The target is an HTH hxlR-type domain-containing protein from Actinomycetes.

Target sequence: MATRNTGVRTTLDSHRLPIPVPIDEYECCPVTDVLRRVSDKWTLLLITLLGRQPYRFNELHRAVEGISQRMLTRTLRVLESDGLVEREVFPTSPPSVEYRLTPLGASLLEPLSALASWAVDHHAEIAASRTGTGCPGPAGRSPAGFPPSPLDRPGRGSFERRTDEPSN

Starting minibinder sequence: GMSVEELYKAAKSDEEKKAVLNAVKNEMKRLVEQVEGQEGLQEIFQEYINFVDENIEDLDEEDVEDVARFKADMYTLLKLYKEQNQ

Structure prediction before any mutation:
């Protein structure tokens, strides 16, 4: 579903953001609303699982280690209220209730996957910045921390070849 | 009659709130008896009863909404089960 096309409420494109930023509109904008939802501890995990297949309640409870019945119930209710998840009777013998993503909920998987990929790709850099000690690995923040090459002399190697990889 | 939520909101003490929830739990237990012999439905119904039982001391109004939905689910599932076994 497309967002409303009003200033802050419709986009956070830096080229379109008004200055000064009207903070009341920012706090109510659809972008921040969705971001609040997906930042909930259990919401992202449940959306991801339901993206694979529908689940019965007890199957979800078993799949998410550490979630209580109460928290699972609340999270599903909120997702249902937002129109991202639906409950329906599964026509089995005997009948059962199952949860699944709505088409709206399913459409959220791609943007969430992109954000998740970015987070994984940059995790070490973010963590290093927080500690002020550089990369948590053996070398610290220097992109040239690899032992290398003739110009650095390794050492070695690197070149490549190593050339080949970032560190770094 | 009054819904679970309405009875819970009308209750004036923690004792009365627990009485409402215990009455719902007892109703759920009677529904479980109607699916005796069907392990799948008994598991679902028992899980709903366990939700009430395990949290009865500190349920809030939002949790009570969930309890009301569990009870409604049990009636819906029971109706469908009985229709399948005509």
């Amino acid at each position: 579903m497309a967002t409303r096309n009003t200033g802050v409420r419709t986009t956070l494109d830096s080229h379109r953001l008004p200055i000064p930023v009207p903070i009341d509109e920012y706090e109510c904008c659809p972008v921040t609303d969705v971001l609040r939802r997906v930042s909930d501890k259990w919401t992202l995990l449940l959306i991801t699982l339901l993206g694979r297949q529908p689940y019965r309640f007890n199957e979800l409870h078993r799949a998410v280690e550490g979630i209580s019945q109460r928290m699972l119930t609340r999270t599903l209710r909120v997702l249902e209220s937002d129109g991202l998840v639906e409950r329906e009777v599964f026509p089995t013998s005997p009948p059962s209730v199952e949860y699944r993503l709505t088409p709206l909920g399913a459409s959220l998987l791609e943007p969430l996957s992109a954000l998740a990929s970015w987070a994984v790709d940059h995790h070490a850099e973010i963590a290093a910045s927080r500690t002020g000690t550089g990369c948590p690995g053996p070398a610290g923040r220097s992109p040239a921390g690899f032992p290398p090459s003739p110009l650095d002399r390794p050492g070695r190697g690197s070149f490549e070849r190593r050339t080949d990889e970032p560190s770094n | 009659g009054m819904s679970v939520e309405e009875l819970y909101k009308a209750a004036k003490s923690d004792e009365e709130k627990k009485a409402v929830l215990n009455a719902v739990k007892n109703e759920m237990k009677r529904l479980v008896e109607q699916v005796e012999g069907q392990e799948g439905l008994q598991e679902i119904f028992q899980e709903y009863i366990n939700f009430v039982d395990e949290n009865i001391e500190d349920l809030d109004e939002e949790d009570v909404e969930d309890v009301a939905r569990f009870k409604a689910d049990m009636y819906t599932l029971l109706k469908l089960y009985k229709e399948q076994n005509q």

All structures and binding outcomes here are computed predictions, with no laboratory measurements behind them.

When L41D is introduced into the starting design, our first parent sequence, predicted binding declines. Leu41, in the binder's third helix, rests against the target's loop residues Pro94 and Pro95. The variant cannot be placed reliably on the target, but a charged aspartate is probably a poor partner for those nonpolar rings. Leucine stays.

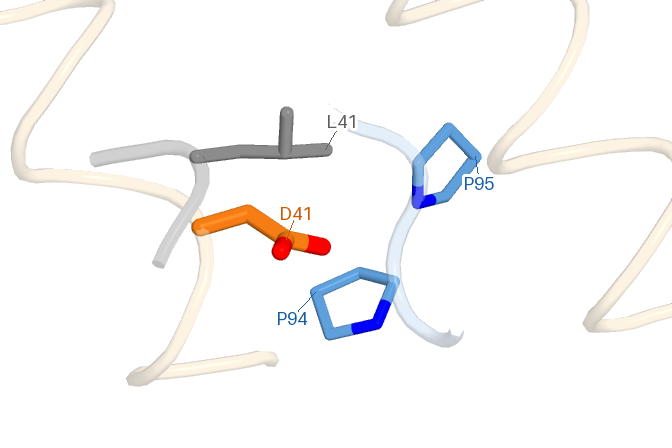
L41D beside target Pro94 and Pro95, with the old side chain in gray, the new one in orange and target residues in blue. The close-ups each come from a single predicted structure, whose polar contacts are dashed; a bond that most other predictions lack is treated as absent in the text.

The L80V variant's predicted grip is about the same as before. In the binder's fourth helix, Leu80 lies against target Val89 and Pro95, while valine meets Pro91 and Pro95. Trading one nonpolar contact for another seems to matter little, and the edit is not kept.

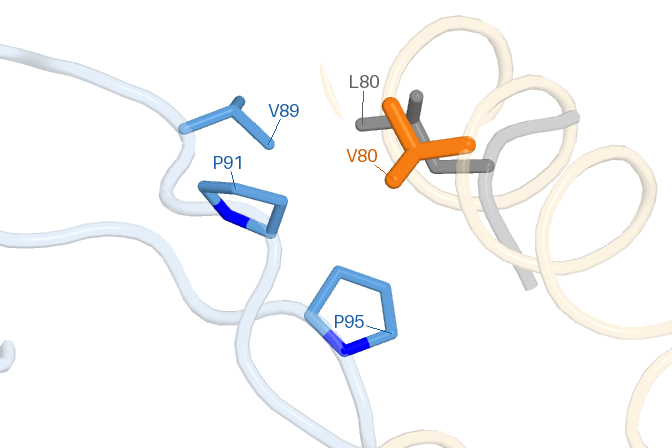
L80V with target Val89, Pro91 and Pro95.

Consider R69D, which is predicted to worsen binding sharply. The binder's Arg69, in the fourth helix, forms a salt bridge with target Glu80 and leans on target Arg87 despite their like charges. The variant has no trustworthy bound structure, though reversing the charge plausibly turns attraction to Glu80 into repulsion. Arginine stays.

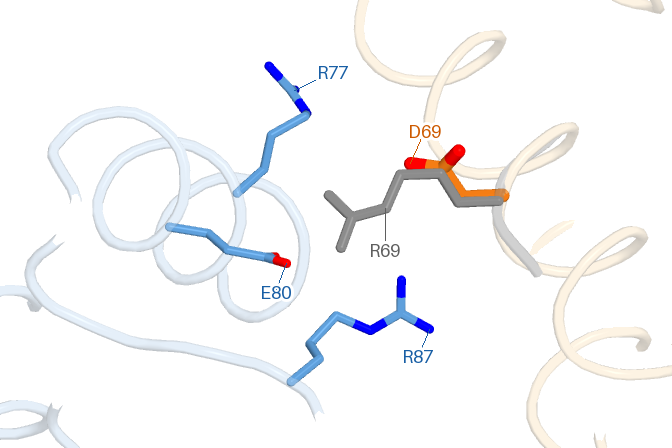
R69D laid onto the parent sequence's pose, with target Arg77, Glu80 and Arg87.

When Q38F enters the parent sequence, modelled binding weakens. Gln38 sits in a binder loop and touches target Pro94. An aromatic ring can pair well with proline, but this variant's placement is too uncertain for contacts to explain the result. The edit is dropped.

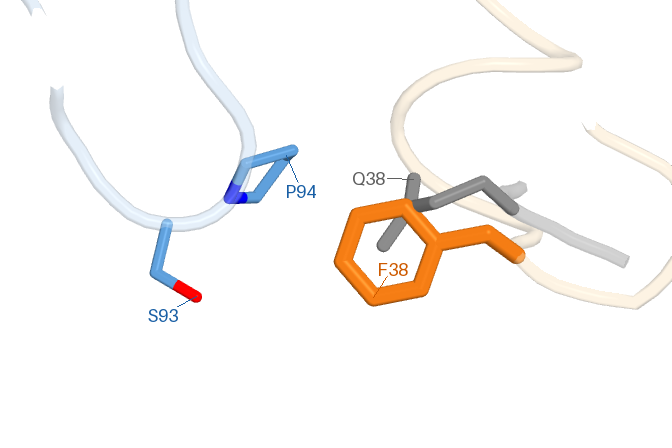
Q38F near target Ser93 and Pro94.

The E47S variant's computed grip is tighter than before. Glu47, in the binder's third helix, presses against target Phe57 and Gln69 and hydrogen-bonds to the latter. Serine keeps only a backbone hydrogen bond to Gln69, while binder Asn55 gains a hydrogen bond to target Arg70. This spot may simply suit a smaller side chain. E47S joins the parent sequence.

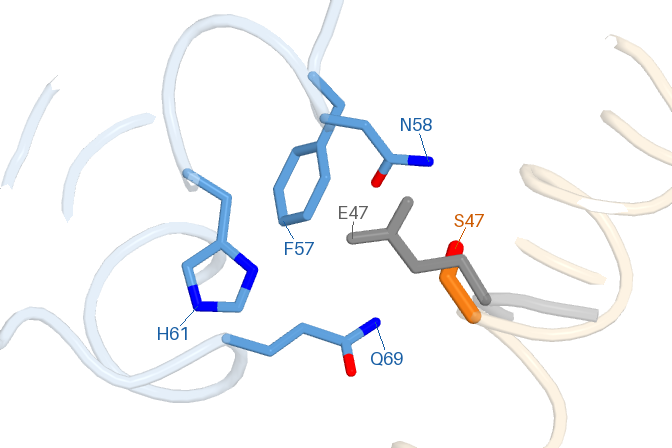
E47S among target Phe57, Asn58, His61 and Gln69.

Take N55V, which is expected to improve binding. The third helix's Asn55 hydrogen-bonds to target Arg70, which valine only grazes. Binder Ser47 loses its bond to target Gln69, but binder Ile44, Tyr48 and Asn50 now meet target Arg56, Phe57 and Gln69, respectively. The benefit may come from how the whole helix settles. Valine is carried forward.

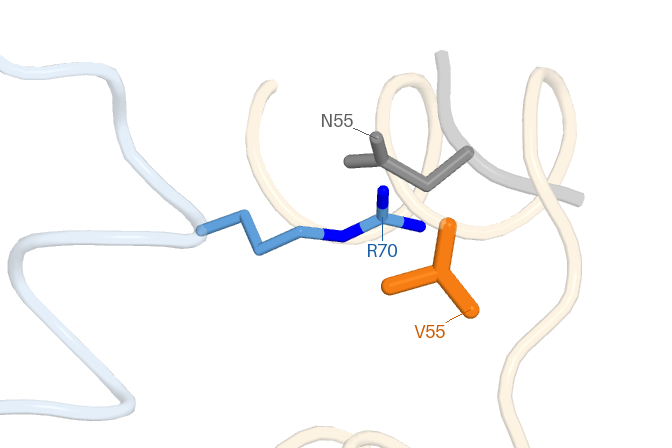
N55V next to target Arg70.

When I44E is introduced, predicted binding improves. Ile44, also in the binder's third helix, lies against target Arg56 and Asn58. Glutamate hydrogen-bonds to the backbone of target Phe57 and Asn58, and to the Asn58 side chain. Its carboxylate likely satisfies polar groups that isoleucine could only cover. The parent sequence now holds I44E, E47S and N55V.

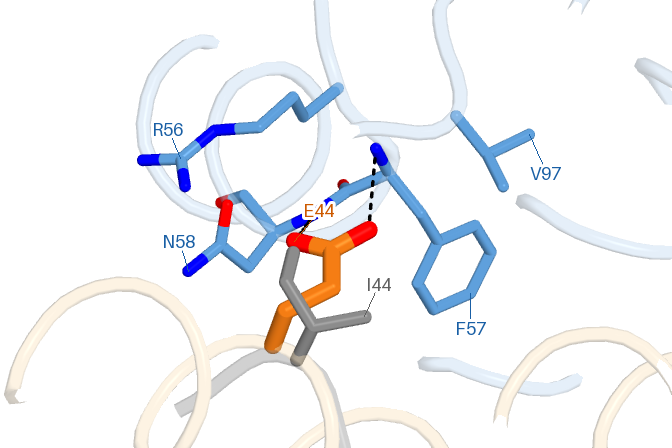
I44E with target Arg56, Phe57, Asn58 and Val97.

The E44D variant's modelled hold is scarcely tighter or looser than before. The shorter acid gives up the bonds to the target backbone, but still hydrogen-bonds to target Asn58 and adds a salt bridge to target Arg56. These changes appear to balance, and Glu44 remains.

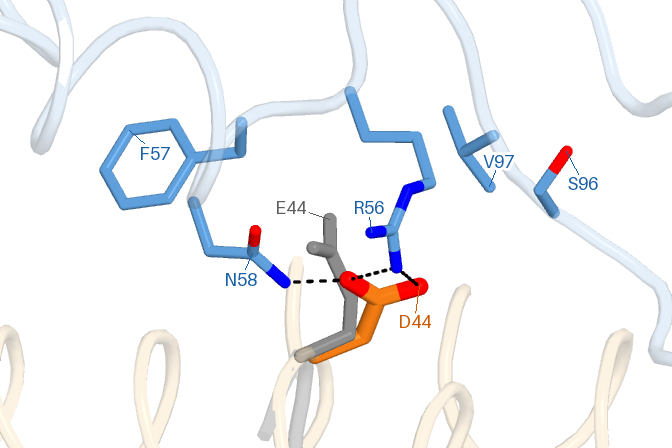
E44D alongside target Arg56, Phe57, Asn58, Ser96 and Val97.

Consider V55D, which greatly worsens predicted binding. Aspartate touches target Arg70 more fully than valine does, yet forms no salt bridge. Meanwhile, binder Asp58 loses its salt bridge to that arginine, and binder Glu54 its hydrogen bond to the arginine's backbone. Another acid may disturb neighbors that are already well placed. Valine stays.

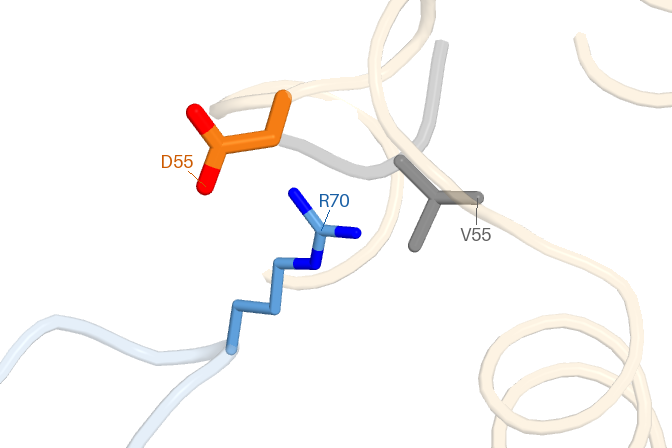
V55D beside target Arg70.

When F51I is made in the parent sequence, computed binding declines. From the binder's third helix, Phe51 spans target Gln69, Arg70 and Thr73. Isoleucine reaches target Phe57 and Gln69 instead, and binder Glu44 loses some of its hold on target Asn58. The broad ring probably covers this target helix better, and it is retained.

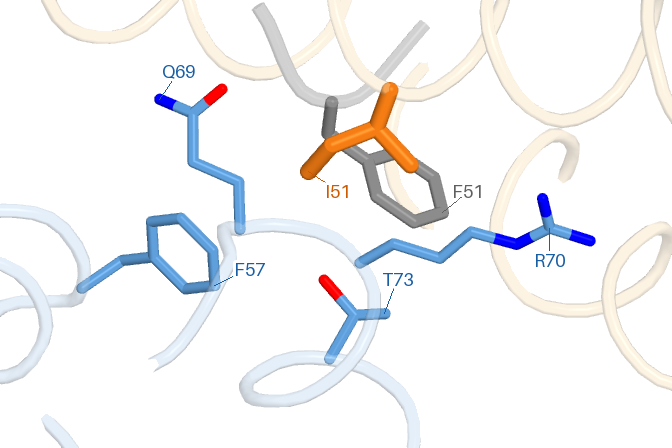
F51I with target Phe57, Gln69, Arg70 and Thr73.

The D58E variant's expected grip is essentially unchanged. Either acid in this binder loop lies against target Arg70, with both a salt bridge and a backbone hydrogen bond. The loop seems able to absorb the extra length. The parent sequence keeps Asp58.

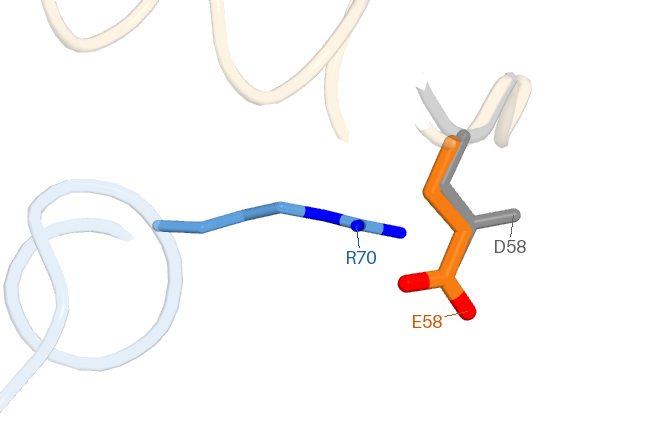
D58E near target Arg70.

Now take E62W, which leaves predicted binding about where it was. Glu62, in the binder's fourth helix, contacts target Arg74 and Arg77 and pairs with the latter's charge. Tryptophan touches both and makes a backbone hydrogen bond to Arg77, while binder Glu65 picks up a salt bridge there, perhaps compensating. The edit is not adopted.

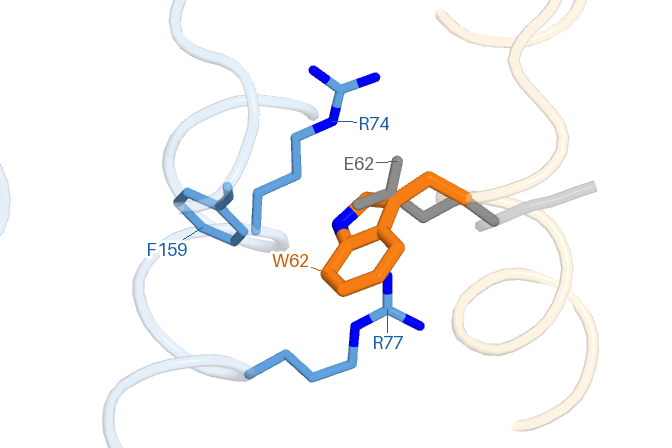
E62W with target Arg74, Arg77 and Phe159.

When D63A is introduced, modelled binding falls. The fourth helix's Asp63 forms salt bridges with target Arg70, Arg74 and Arg77, whereas alanine merely brushes Arg70. New contacts along the binder's third helix apparently cannot replace an acid within this positive cluster. Aspartate stays.

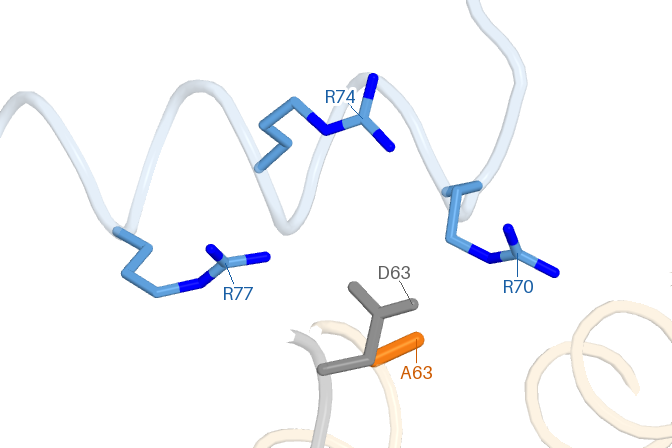
D63A among target Arg70, Arg74 and Arg77.

The F70N variant's predicted grip is far looser than before. Phe70, in the binder's fourth helix, nestles against target Phe57 and Thr73. Asparagine instead hydrogen-bonds to target Arg87, and binder Glu44 loses its hydrogen bonds to target Phe57 and Asn58. The ring may both cover nonpolar surface and help position the neighboring helix. It is kept.

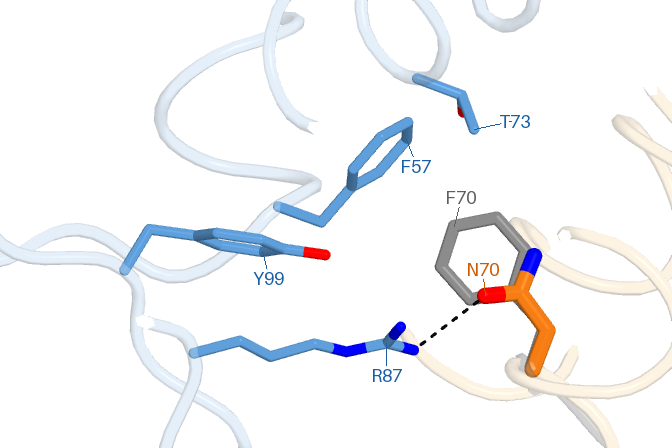
F70N with target Phe57, Thr73, Arg87 and Tyr99.

Consider L80I, which has little effect on computed binding. In the current parent sequence, Leu80 touches target Pro95. Isoleucine adds target Pro91, while binder Gln84 slips off Pro95. As with valine, a different aliphatic shape seems acceptable here. Leucine remains.

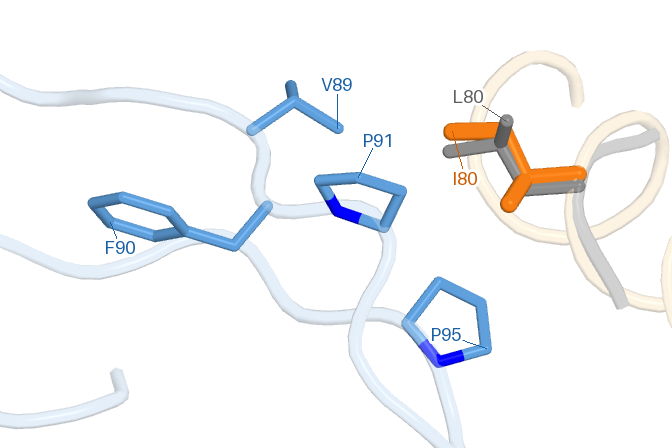
L80I beside target Val89, Phe90, Pro91 and Pro95.

When D73G goes into the parent sequence, binding is predicted to decline. Binder Asp73 forms a salt bridge with target Arg87 and touches target Val97, but glycine hardly reaches Arg87. Losing the charge pair is a likely cause, and glycine may also loosen the fourth helix. The edit is dropped.

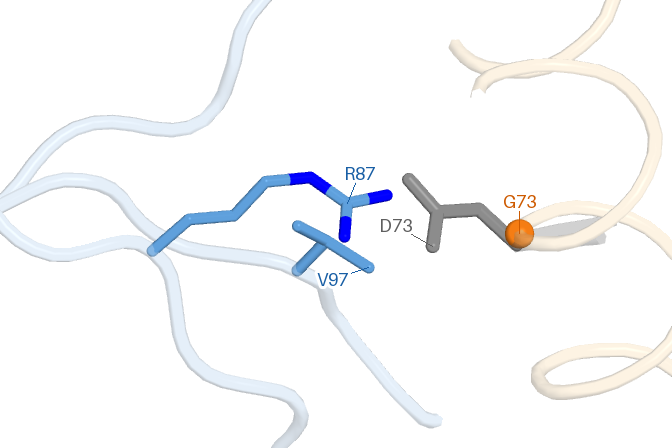
D73G with target Arg87 and Val97.

The E54H variant's modelled hold is much weaker. Glu54, in the binder's third helix, lies along target Ser68, Gln69 and Arg70 and hydrogen-bonds to the backbone of the latter two. Histidine only rests against Arg70, suggesting that its ring cannot stand in for a carboxylate facing that backbone. Glutamate stays.

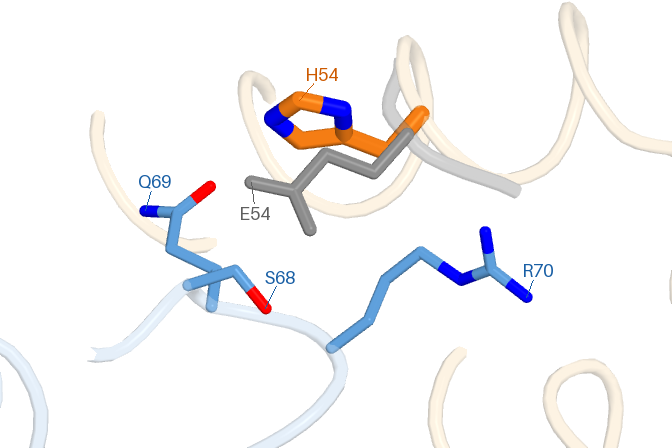
E54H alongside target Ser68, Gln69 and Arg70.

Take S47N, which is expected to worsen binding severely. Binder Ser47 now fits against target Phe57 and Asn58. Asparagine hydrogen-bonds to target Asn58 and, through its backbone, to target Gln69, but binder Glu44 loses its bonds to the target backbone. The larger residue may displace a more valuable interaction, consistent with serine also outranking glutamate here. Serine is retained.

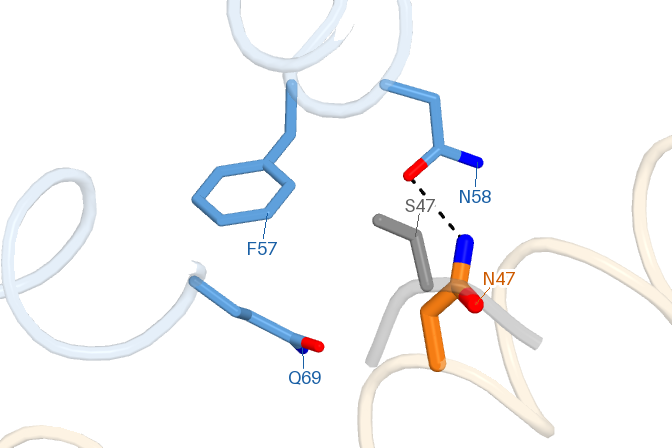
S47N with target Phe57, Asn58 and Gln69.

The best design in the series carries I44E, E47S and N55V. It is predicted to bind far better than the start, with a confidently modelled interface.

Final sequence: GMSVEELYKAAKSDEEKKAVLNAVKNEMKRLVEQVEGQEGLQEEFQSYINFVDEVIEDLDEEDVEDVARFKADMYTLLKLYKEQNQ

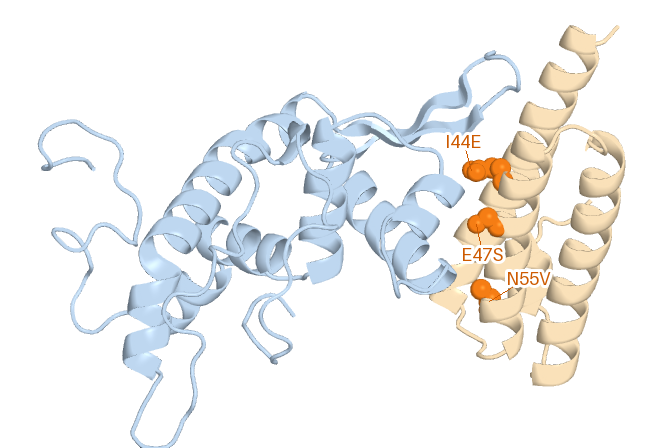
The final complex, with the target in pale blue, the binder in pale orange and the side chains changed by I44E, E47S and N55V as orange spheres.

The predictions favor a binder that places acids precisely against this arginine-rich target. Binder Asp63 faces target Arg70, Arg74 and Arg77, binder Asp73 meets target Arg87, and either acid serves at binder position 58. Binder Glu44 and Glu54 engage the target's backbone, with aspartate a comparable option at 44. Opposite target Glu80, the positive binder Arg69 is preferred.

The models also favor aromatic rings at binder positions 51 and 70, a small serine at 47 and valine at 55. Against the target's proline-rich loop, they prefer leucine at binder position 41 and glutamine over phenylalanine at 38, while leucine, isoleucine or valine will do at 80. They argue against aspartate at binder positions 41, 55 or 69, larger residues at 47, and removing the acids at 54, 63 or 73.